The surface that this antibody Fv covers belongs to FIG002344, a HAD-superfamily hydrolase from *Nitratiruptor tergarcus*. It combines helices rich in glutamate, a few exposed hydrophobic side chains, and loops and strands with polar groups within reach.

Target: MTEIEEIASAHSGVKQAYAINAGREVRVIVNATLINDDEAILMAREIAKEIEERVQYPGEVKVNVIRESRAIVFAK
Starting design, heavy then light: VH: EVQLVESGGGLVQPGRSLRLSCAASGFDEDSLKQHWVRQVPGKGLEWVSGITGDGRHTGYVKSVKGRFTISRDNAKNSLYLQMNSLRAEDTALYYCVKEDWYEEEPRLFYSWGQGTLVTVSS VL: DIQMTQSPSTLSASVGDRVTITCRASQSVIFNLAWYQQKPGKAPKFLIYKASRLDRGTPSRFSGSGDGTEFSLTISSLQPDDFATYYCLEHRRLSQTFGQGTKVEIK

In silico complex, binder last:
């Protein structure tokens, strides 16, 4: 669990990564202004490779890279 | 554009402590990875420590593990390195390094500060 | 722990020369390999990420190649501005390792 999150969180542009479904999925949150669609695909592939190499294989792990956009305003 | 300013360096005796700070200015709302990298004058670069954007995961080079603690305060856009039990071999210029992005072209790159010098000697 | 071996340690060259610097990783870093340029008294400048992608502002005479354990940085036609020290960096995990550096000097 923690190792899967550590692997994902180490990548450039990742804001947050967390494991769900008892470690069968890692969700990787990136800022949409910093990581484009092609970069997100590459990141997902790299994270999956690193999990295969470093983690005692827990079965299938879904790597889900989510590009997040935010709109923030302040009331005065 | 983000500017990084390190502070807290100085001359200290072995066994003492220092706390380094790195203040980010400009765009600083994102919680991106940051690192400390050091360089002995006239020598190569050595990664010292890193921290994830949310602060949940940290890493250290073997020679400083247990003595140094990296932390961040995202509300203040600040990065810290608490250096305890300093040794002569910790003498170096310490750089703050931050993942950053281009305003015109949303791609990642790394910003470096100017460094703060730490000298550990009797 | 990943060891990075960079060669050569010093390279003498003339303006217009093609120069190549290599890095070898003790374990596969796939393409999590970056290149930096550093001039005396300055912070390192980011040049290349993911082994072969040029950073903004990196002149097109720079190119990177390799994957896994073997990587190279090539300057196709050396310019006066290129005399500097170059470092590779593996960043596969949160911990990172720099190569020892290659000083490119004027011949």
């Amino acid at each position: 669990m923690t190792e899967i999150e550590e692997i994902a969180s180490a990548h450039s542009g990742v804001k947050q990564a967390y494991a769900i479904n008892a470690g069968r999925e890692v969700r990787v949150i990136v800022n949409a202004t910093l990581i484009n669609d092609d970069e997100a695909i590459l990141m997902a592939r790299e994270i999956a490779k690193e999990i295969e190499e470093r983690v005692q294989y827990p079965g299938e792990v879904k790597v889900n890279v989510i590009r997040e956009s935010r709109a923030i305003v302040f009331a005065k | 554009e983000v500017q990084l300013v390190e502070s807290g360096g100085g001359l200290v005796q072995p066994g003492r402590s220092l706390r380094l700070s790195c203040a980010a200015s400009g765009f600083d709302e994102d919680s991106l990875k940051q690192h400390w990298v050091r360089q002995v004058p006239g020598k190569g670069l050595e990664w010292v420590s890193g921290i994830t954007g949310d602060g949940r995961h940290t890493g250290y080079v073997k020679s400083v593990k247990g003595r140094f603690t990296i932390s961040r305060d995202n509300a203040k856009n600040s990065l810290y390195l608490q250096m305890n039990s300093l040794r002569a071999e910790d003498t170096a210029l310490y750089y703050c390094v931050k993942e950053d992005w281009y305003e015109e072209e949303p791609r990642l790159f790394y910003s470096w500060g100017q460094g703060t010098l730490v000298t550990v000697s009797s | 722990d990943i060891q990075m071996t960079q060669s050569p340690s010093t390279l003498s060259a003339s303006v217009g020369d093609r120069v190549t610097i290599t890095c070898r990783a003790s374990q596969s870093v796939i393409f999590n390999l970056a290149w930096y340029q550093q001039k005396p008294g300055k912070a390192p400048k980011f040049l290349i990420y993911k082994a072969s992608r040029l950073d903004r502002g990196t002149p097109s005479r720079f190119s990177g190649s390799g994957d896994g354990t073997e990587f190279s940085l090539t300057i196709s036609s050396l310019q006066p501005d290129d005399f500097a020290t170059y470092y590779c960096l593996e960043h596969r995990r949160l911990s990172q390792t720099f190569g020892q550096g290659t000083k490119v000097e004027i011949k």

Residues are numbered sequentially along each chain shown. Binder residues are labelled heavy or light; the rest belong to the target. On the target's helices sit E5, E6, S9 and A10, then E39, L42, M43, E46, E50 and E53. The loops bring H11, S12, G13 and V14, and also T33, L34 and I35, while K15, A17 and N31 lie on strands. So there is much negative charge, one greasy strip (I35, L42, M43) and a lone lysine. All structures and outcomes here were computed, not measured, and only experiments could confirm them. The starting design was the first baseline, and its modelled placement on the target was too uncertain to say what any side chain touched.

The first variant paired heavy L32→F in CDR-H1 with light R93→N in CDR-L3. What the old leucine and arginine touched could not be read. In silico the pair performed about level with the baseline, which stayed as it was. The new residues' contacts were equally unclear, so the model offers no reason. One swap kept a hydrophobic residue; the other gave up a positive charge.

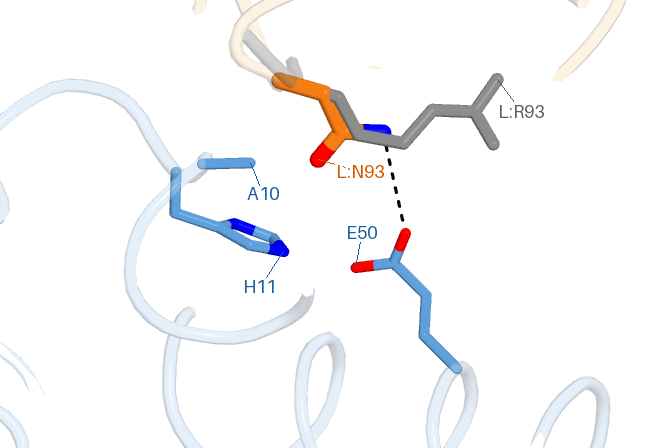
Close-up of light R93→N near target A10, H11 and E50, with the old side chain in gray, the new one in orange, the target in blue and the old binder laid onto the new pose. The close-ups each come from a single predicted structure, whose polar contacts are dashed; the text goes by what most predictions agree on, which may be fewer bonds.

Next came heavy R56→S in CDR-H2 plus light F31→Y in CDR-L1, again with no dependable contacts for the old residues. This variant underperformed the baseline in silico, so neither swap was kept. The new contacts were no clearer. Losing an arginine's charge opposite an acidic surface may have cost something, but the two swaps were not separated.

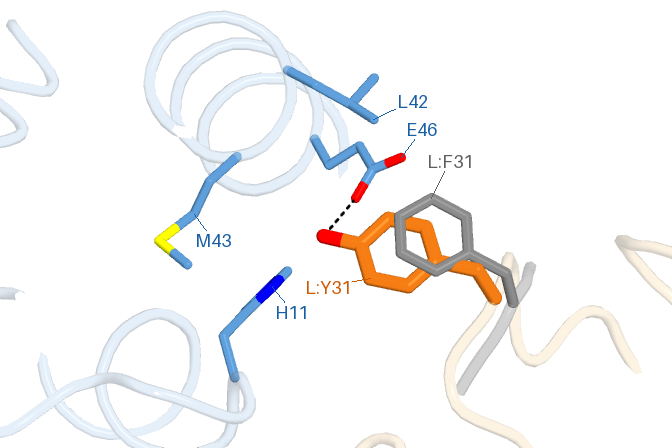
Close-up of light F31→Y with target H11, L42, M43 and E46, the old binder laid onto the new pose.

Heavy D54→F, in CDR-H2, was combined with heavy L108→V, in CDR-H3. The first traded a negative charge for a large aromatic ring; the second trimmed a hydrophobic side chain. The old contacts were unknown. The variant was predicted to bind more weakly than the baseline, which carried on unchanged. With no trustworthy placement for the new residues either, the cause stays open.

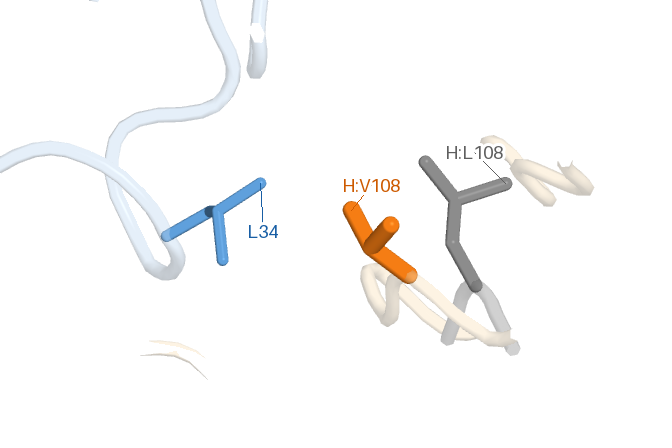
Close-up of heavy L108→V beside target L34, the old binder laid onto the new pose.

Heavy K33→Y in CDR-H1 was joined to heavy R107→I in CDR-H3. Each removed a positive charge, though the partners of the old lysine and arginine could not be identified. In silico the variant underperformed, and the baseline stood. The new contacts were also unreadable. A plausible inference is that giving up two positive charges suits a glutamate-rich surface poorly.

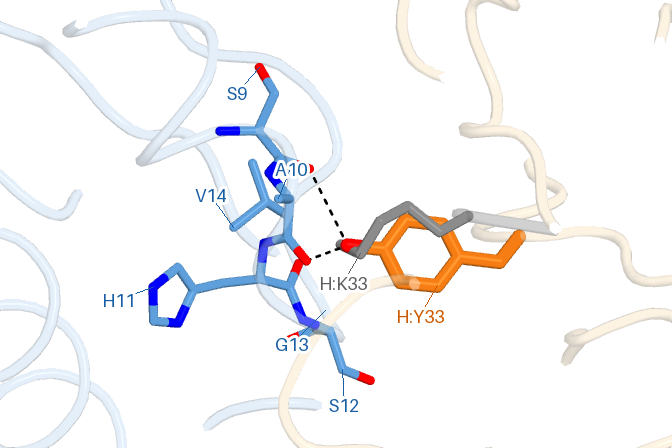
Close-up of heavy K33→Y with target S9, A10, H11, S12, G13 and V14.

Heavy E99→K, which reversed a charge in CDR-H3, went together with light F31→W in CDR-L1, which exchanged one aromatic for a larger one. Neither old residue had a reliable contact. There was no meaningful predicted difference from the baseline, and neither swap was adopted. No new contact could be trusted. At light 31, tryptophan did at least preserve a broad aromatic surface, which may be why it was tolerated.

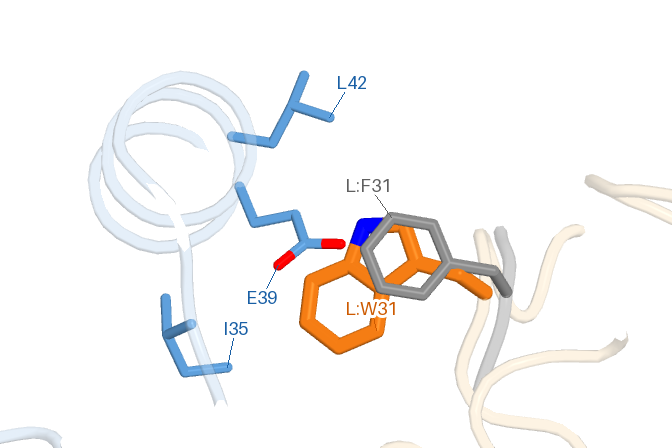
Close-up of light F31→W with target I35, E39 and L42, the old binder laid onto the new pose.

The same two positions were then changed differently: heavy E99→T plus light F31→H. As before, the old glutamate and phenylalanine had no contacts that could be stated. This variant was predicted to bind more weakly, and the baseline remained. The new pose was too uncertain to explain it. Histidine is smaller and more polar than phenylalanine, which could matter at light 31, but threonine at heavy 99 could equally be responsible.

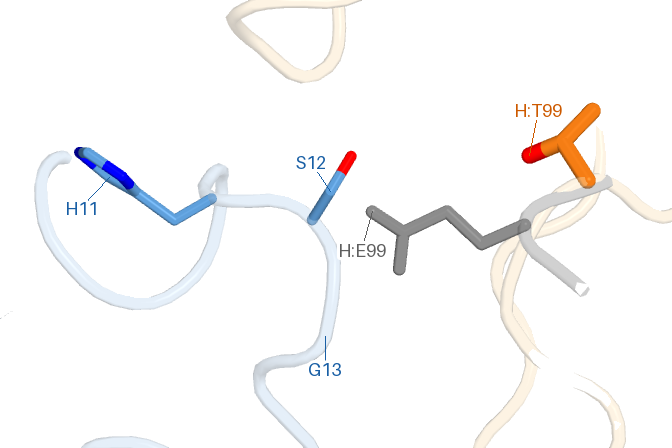
Close-up of heavy E99→T with target H11, S12 and G13.

Heavy L32→A in CDR-H1 was paired with heavy L108→T in CDR-H3, both smaller than the leucines they replaced, whose contacts were undefined. The variant came out about even with the baseline and was not carried forward. Here neither new residue held a steady contact with the target, so in this model the two positions probably contributed little.

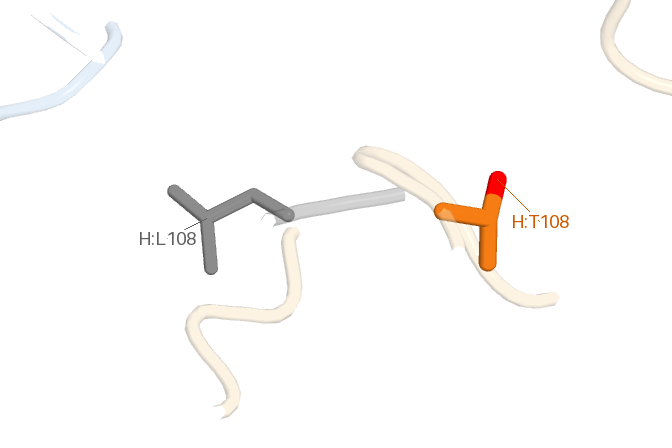
Close-up of heavy L108→T, the old binder laid onto the new pose, with no target residue near enough to be drawn.

Heavy R56→N in CDR-H2 was tested with light K50→S in CDR-L2. Both swaps replaced a positive side chain with a neutral polar one, and the old contacts were unresolved. In silico the variant underperformed the baseline, which was kept. No new contacts could be relied on, but the loss of two positive charges facing an acidic target is a reasonable suspect.

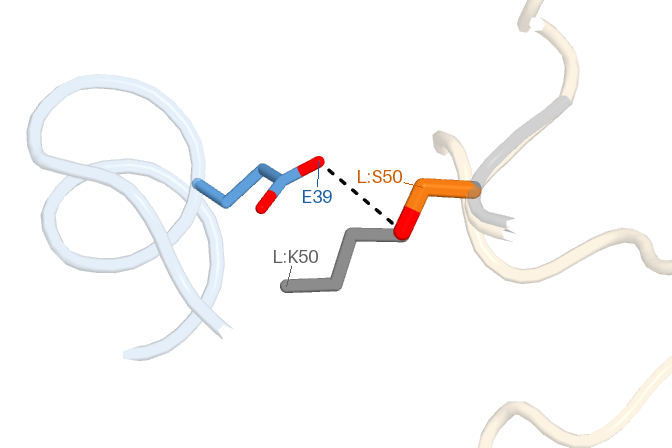
Close-up of light K50→S beside target E39, the old binder laid onto the new pose.

Heavy H57→Y, in CDR-H2, was made together with light R92→L, in CDR-L3. Nothing firm was known about what the old histidine and arginine touched. This variant outperformed the baseline in silico by a large margin, and both swaps were carried forward. Now contacts could be read: heavy Y57 lay against target E6 and S9, while light L92 packed against H11 and E46 and paired backbone to backbone with S12 through a hydrogen bond. The likely gain is added aromatic and hydrophobic contact, though the pair does not show which swap mattered more.

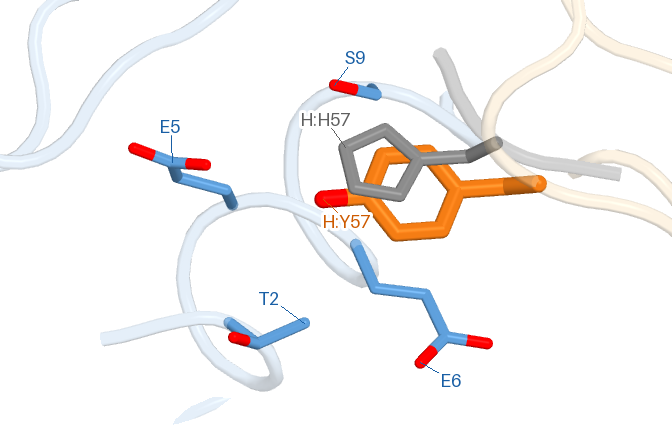
Close-up of heavy H57→Y with target T2, E5, E6 and S9.

On this new baseline, two CDR-H1 residues changed: heavy D30→E and heavy K33→R. The old D30 had no lasting contact. The old K33 hydrogen-bonded to the backbone of target S9, H11 and V14 and rested against A10. The variant was predicted to bind more tightly than the baseline, and both swaps were retained. Heavy E30 now formed a salt bridge with K15 and a hydrogen bond to N31. Heavy R33 hydrogen-bonded to the backbone of A10 and to S12. Elsewhere, heavy R56 gained a hydrogen bond to the backbone of A17, heavy W101 met T33, and light I30 met E46. The longer acid at heavy 30 probably reached the lysine better, but the two swaps share the credit.

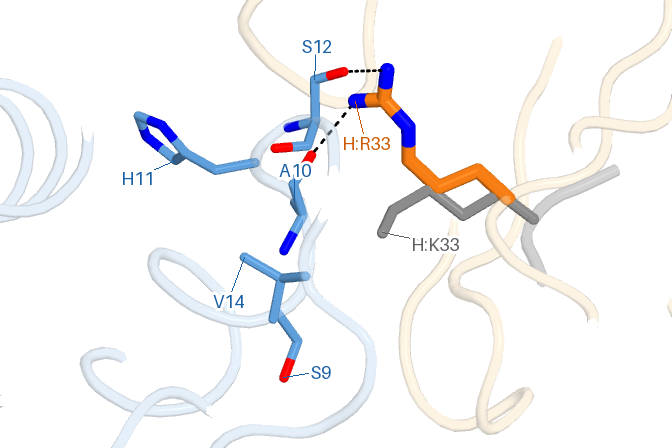
Close-up of heavy K33→R with target S9, A10, H11, S12 and V14.

Heavy Y110→H, in CDR-H3, accompanied light I30→L, in CDR-L1. The old tyrosine had no steady target contact; the old isoleucine packed against L42 and E46. The variant performed on a par with the baseline, which was left alone. Heavy H110 still touched nothing steadily, and light L30 covered the same two target residues, as might be expected of two hydrophobic side chains of equal size. Elsewhere, light R93 gained a salt bridge with E46 while light R53 lost one with E39.

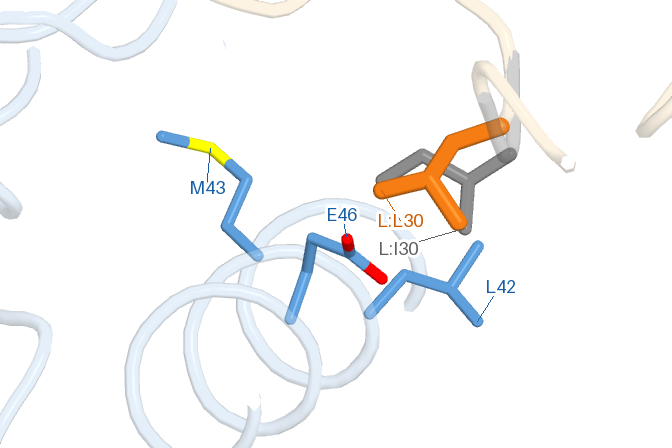
Close-up of light I30→L with target L42, M43 and E46.

Heavy L32→V in CDR-H1 was combined with light R93→E in CDR-L3. The old leucine only grazed G13, V14, K15 and L34. The old arginine packed on H11 and E50 and formed salt bridges with E50 and E53. The variant underperformed by a wide margin in silico, and the baseline held. Heavy V32 had no steady contact. Light E93 sat near target E50, a like charge, although it found a salt bridge with target R54. Contacts from heavy R56 to A17, heavy W101 to T33 and light I30 to E46 also disappeared. The charge reversal is the likeliest cause, though not an isolated one.

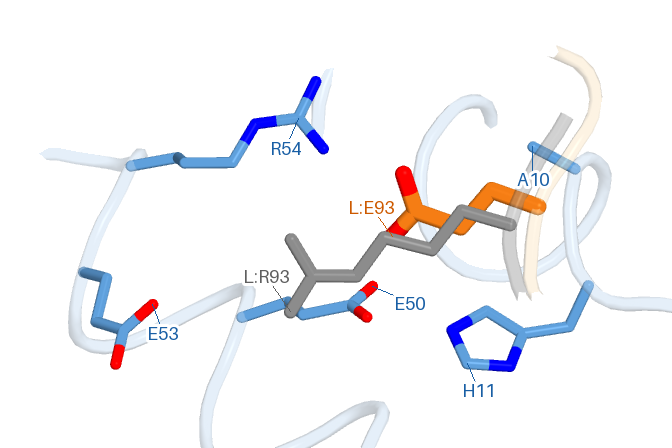
Close-up of light R93→E with target A10, H11, E50, E53 and R54.

Heavy F109→S, in CDR-H3, was joined to light S95→P, in CDR-L3. Neither old residue steadily touched the target. The variant was predicted to bind more weakly, so the baseline was kept. The new residues made no steady contact either. Light K50 no longer packed on E39, yet heavy E103 gained a hydrogen bond to N31 and light R93 a salt bridge with E46. These mixed changes do not explain the result.

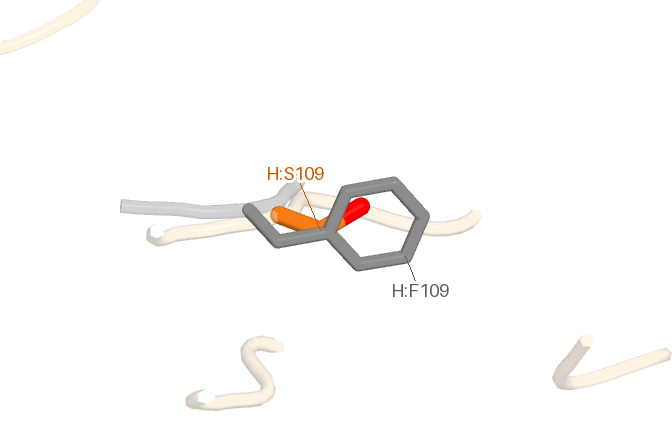
Close-up of heavy F109→S, with no target residue near enough to be drawn.

Two neighbours in CDR-L1 changed together: light F31→I and light N32→V. The old phenylalanine packed across I35, E39, L42 and M43, and the old asparagine hydrogen-bonded to S12. In silico this variant fell short of the baseline, which stayed in place. Light I31 touched only E39, and light V32 made just a faint contact with S12. The likely reason is lost aromatic coverage together with a lost polar partner. Heavy E30's packing on K15 and light R53's salt bridge with E39 went too.

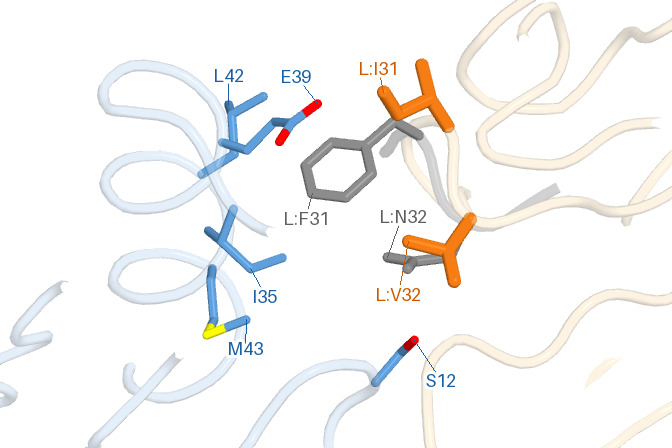
Close-up of light F31→I and N32→V with target S12, I35, E39, L42 and M43.

Heavy W101→V, in CDR-H3, was made alongside light L94→F, in CDR-L3. The old tryptophan packed on N31, T33 and L34; the old leucine packed on A10 and shared a backbone-to-backbone hydrogen bond with it. The variant was predicted to bind more weakly, and the baseline was not replaced. Heavy V101 reached only L34, as its smaller size would suggest. Light F94 still packed on A10 but without the backbone bond. Hydrogen bonds from light N32 and H91 to S12 were lost, outweighing, it seems, small gains around G13 and H11.

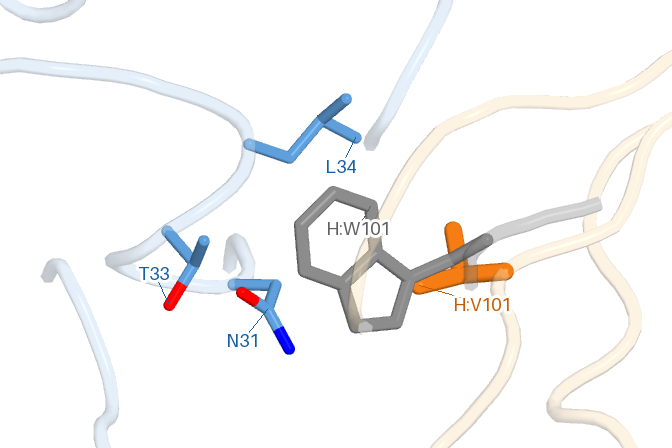
Close-up of heavy W101→V with target N31, T33 and L34.

The best design overall was therefore the starting Fv carrying heavy D30→E, K33→R and H57→Y plus light R92→L. It was predicted to perform far better than the start, with moderate confidence in its modelled interface.

Final design, heavy then light: VH: EVQLVESGGGLVQPGRSLRLSCAASGFDEESLRQHWVRQVPGKGLEWVSGITGDGRYTGYVKSVKGRFTISRDNAKNSLYLQMNSLRAEDTALYYCVKEDWYEEEPRLFYSWGQGTLVTVSS VL: DIQMTQSPSTLSASVGDRVTITCRASQSVIFNLAWYQQKPGKAPKFLIYKASRLDRGTPSRFSGSGDGTEFSLTISSLQPDDFATYYCLEHLRLSQTFGQGTKVEIK

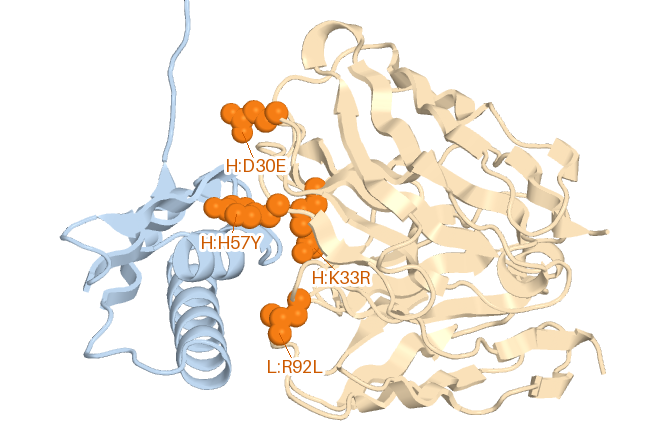
The whole final complex, target in pale blue and binder in pale orange, with the side chains that differ from the start as orange spheres.

What did this target seem to want? The predictions favored positive side chains facing its glutamates: light R93 near E50 and E53, light K50 and R53 near E39, and heavy R56 near E5. An acidic residue at light 93 looked especially risky, while asparagine there, tried before contacts were readable, made little difference. Both neutral replacements at heavy 56 came with weaker predictions, though never alone. Heavy 33 favored arginine, and heavy 30 a glutamate that reaches K15, the exception to the rule of positive charge.

For the greasy strip, the predictions favored a large aromatic at light 31. Phenylalanine served well and tryptophan was tolerated, whereas tyrosine, histidine and isoleucine each appeared in weaker variants. Light 30 accepted either isoleucine or leucine. Heavy Y57 against E6 and S9, light L92 against H11 and E46, and a broad heavy W101 over N31, T33 and L34 completed the packing. Around S12, light N32 and H91 supplied hydrogen bonds worth keeping.

The things to avoid were acid facing the glutamates, small side chains where broad ones cover the surface, and the loss of polar partners for S12. Since every variant changed two residues, these lessons rest on pairs, and single swaps would be the way to test them.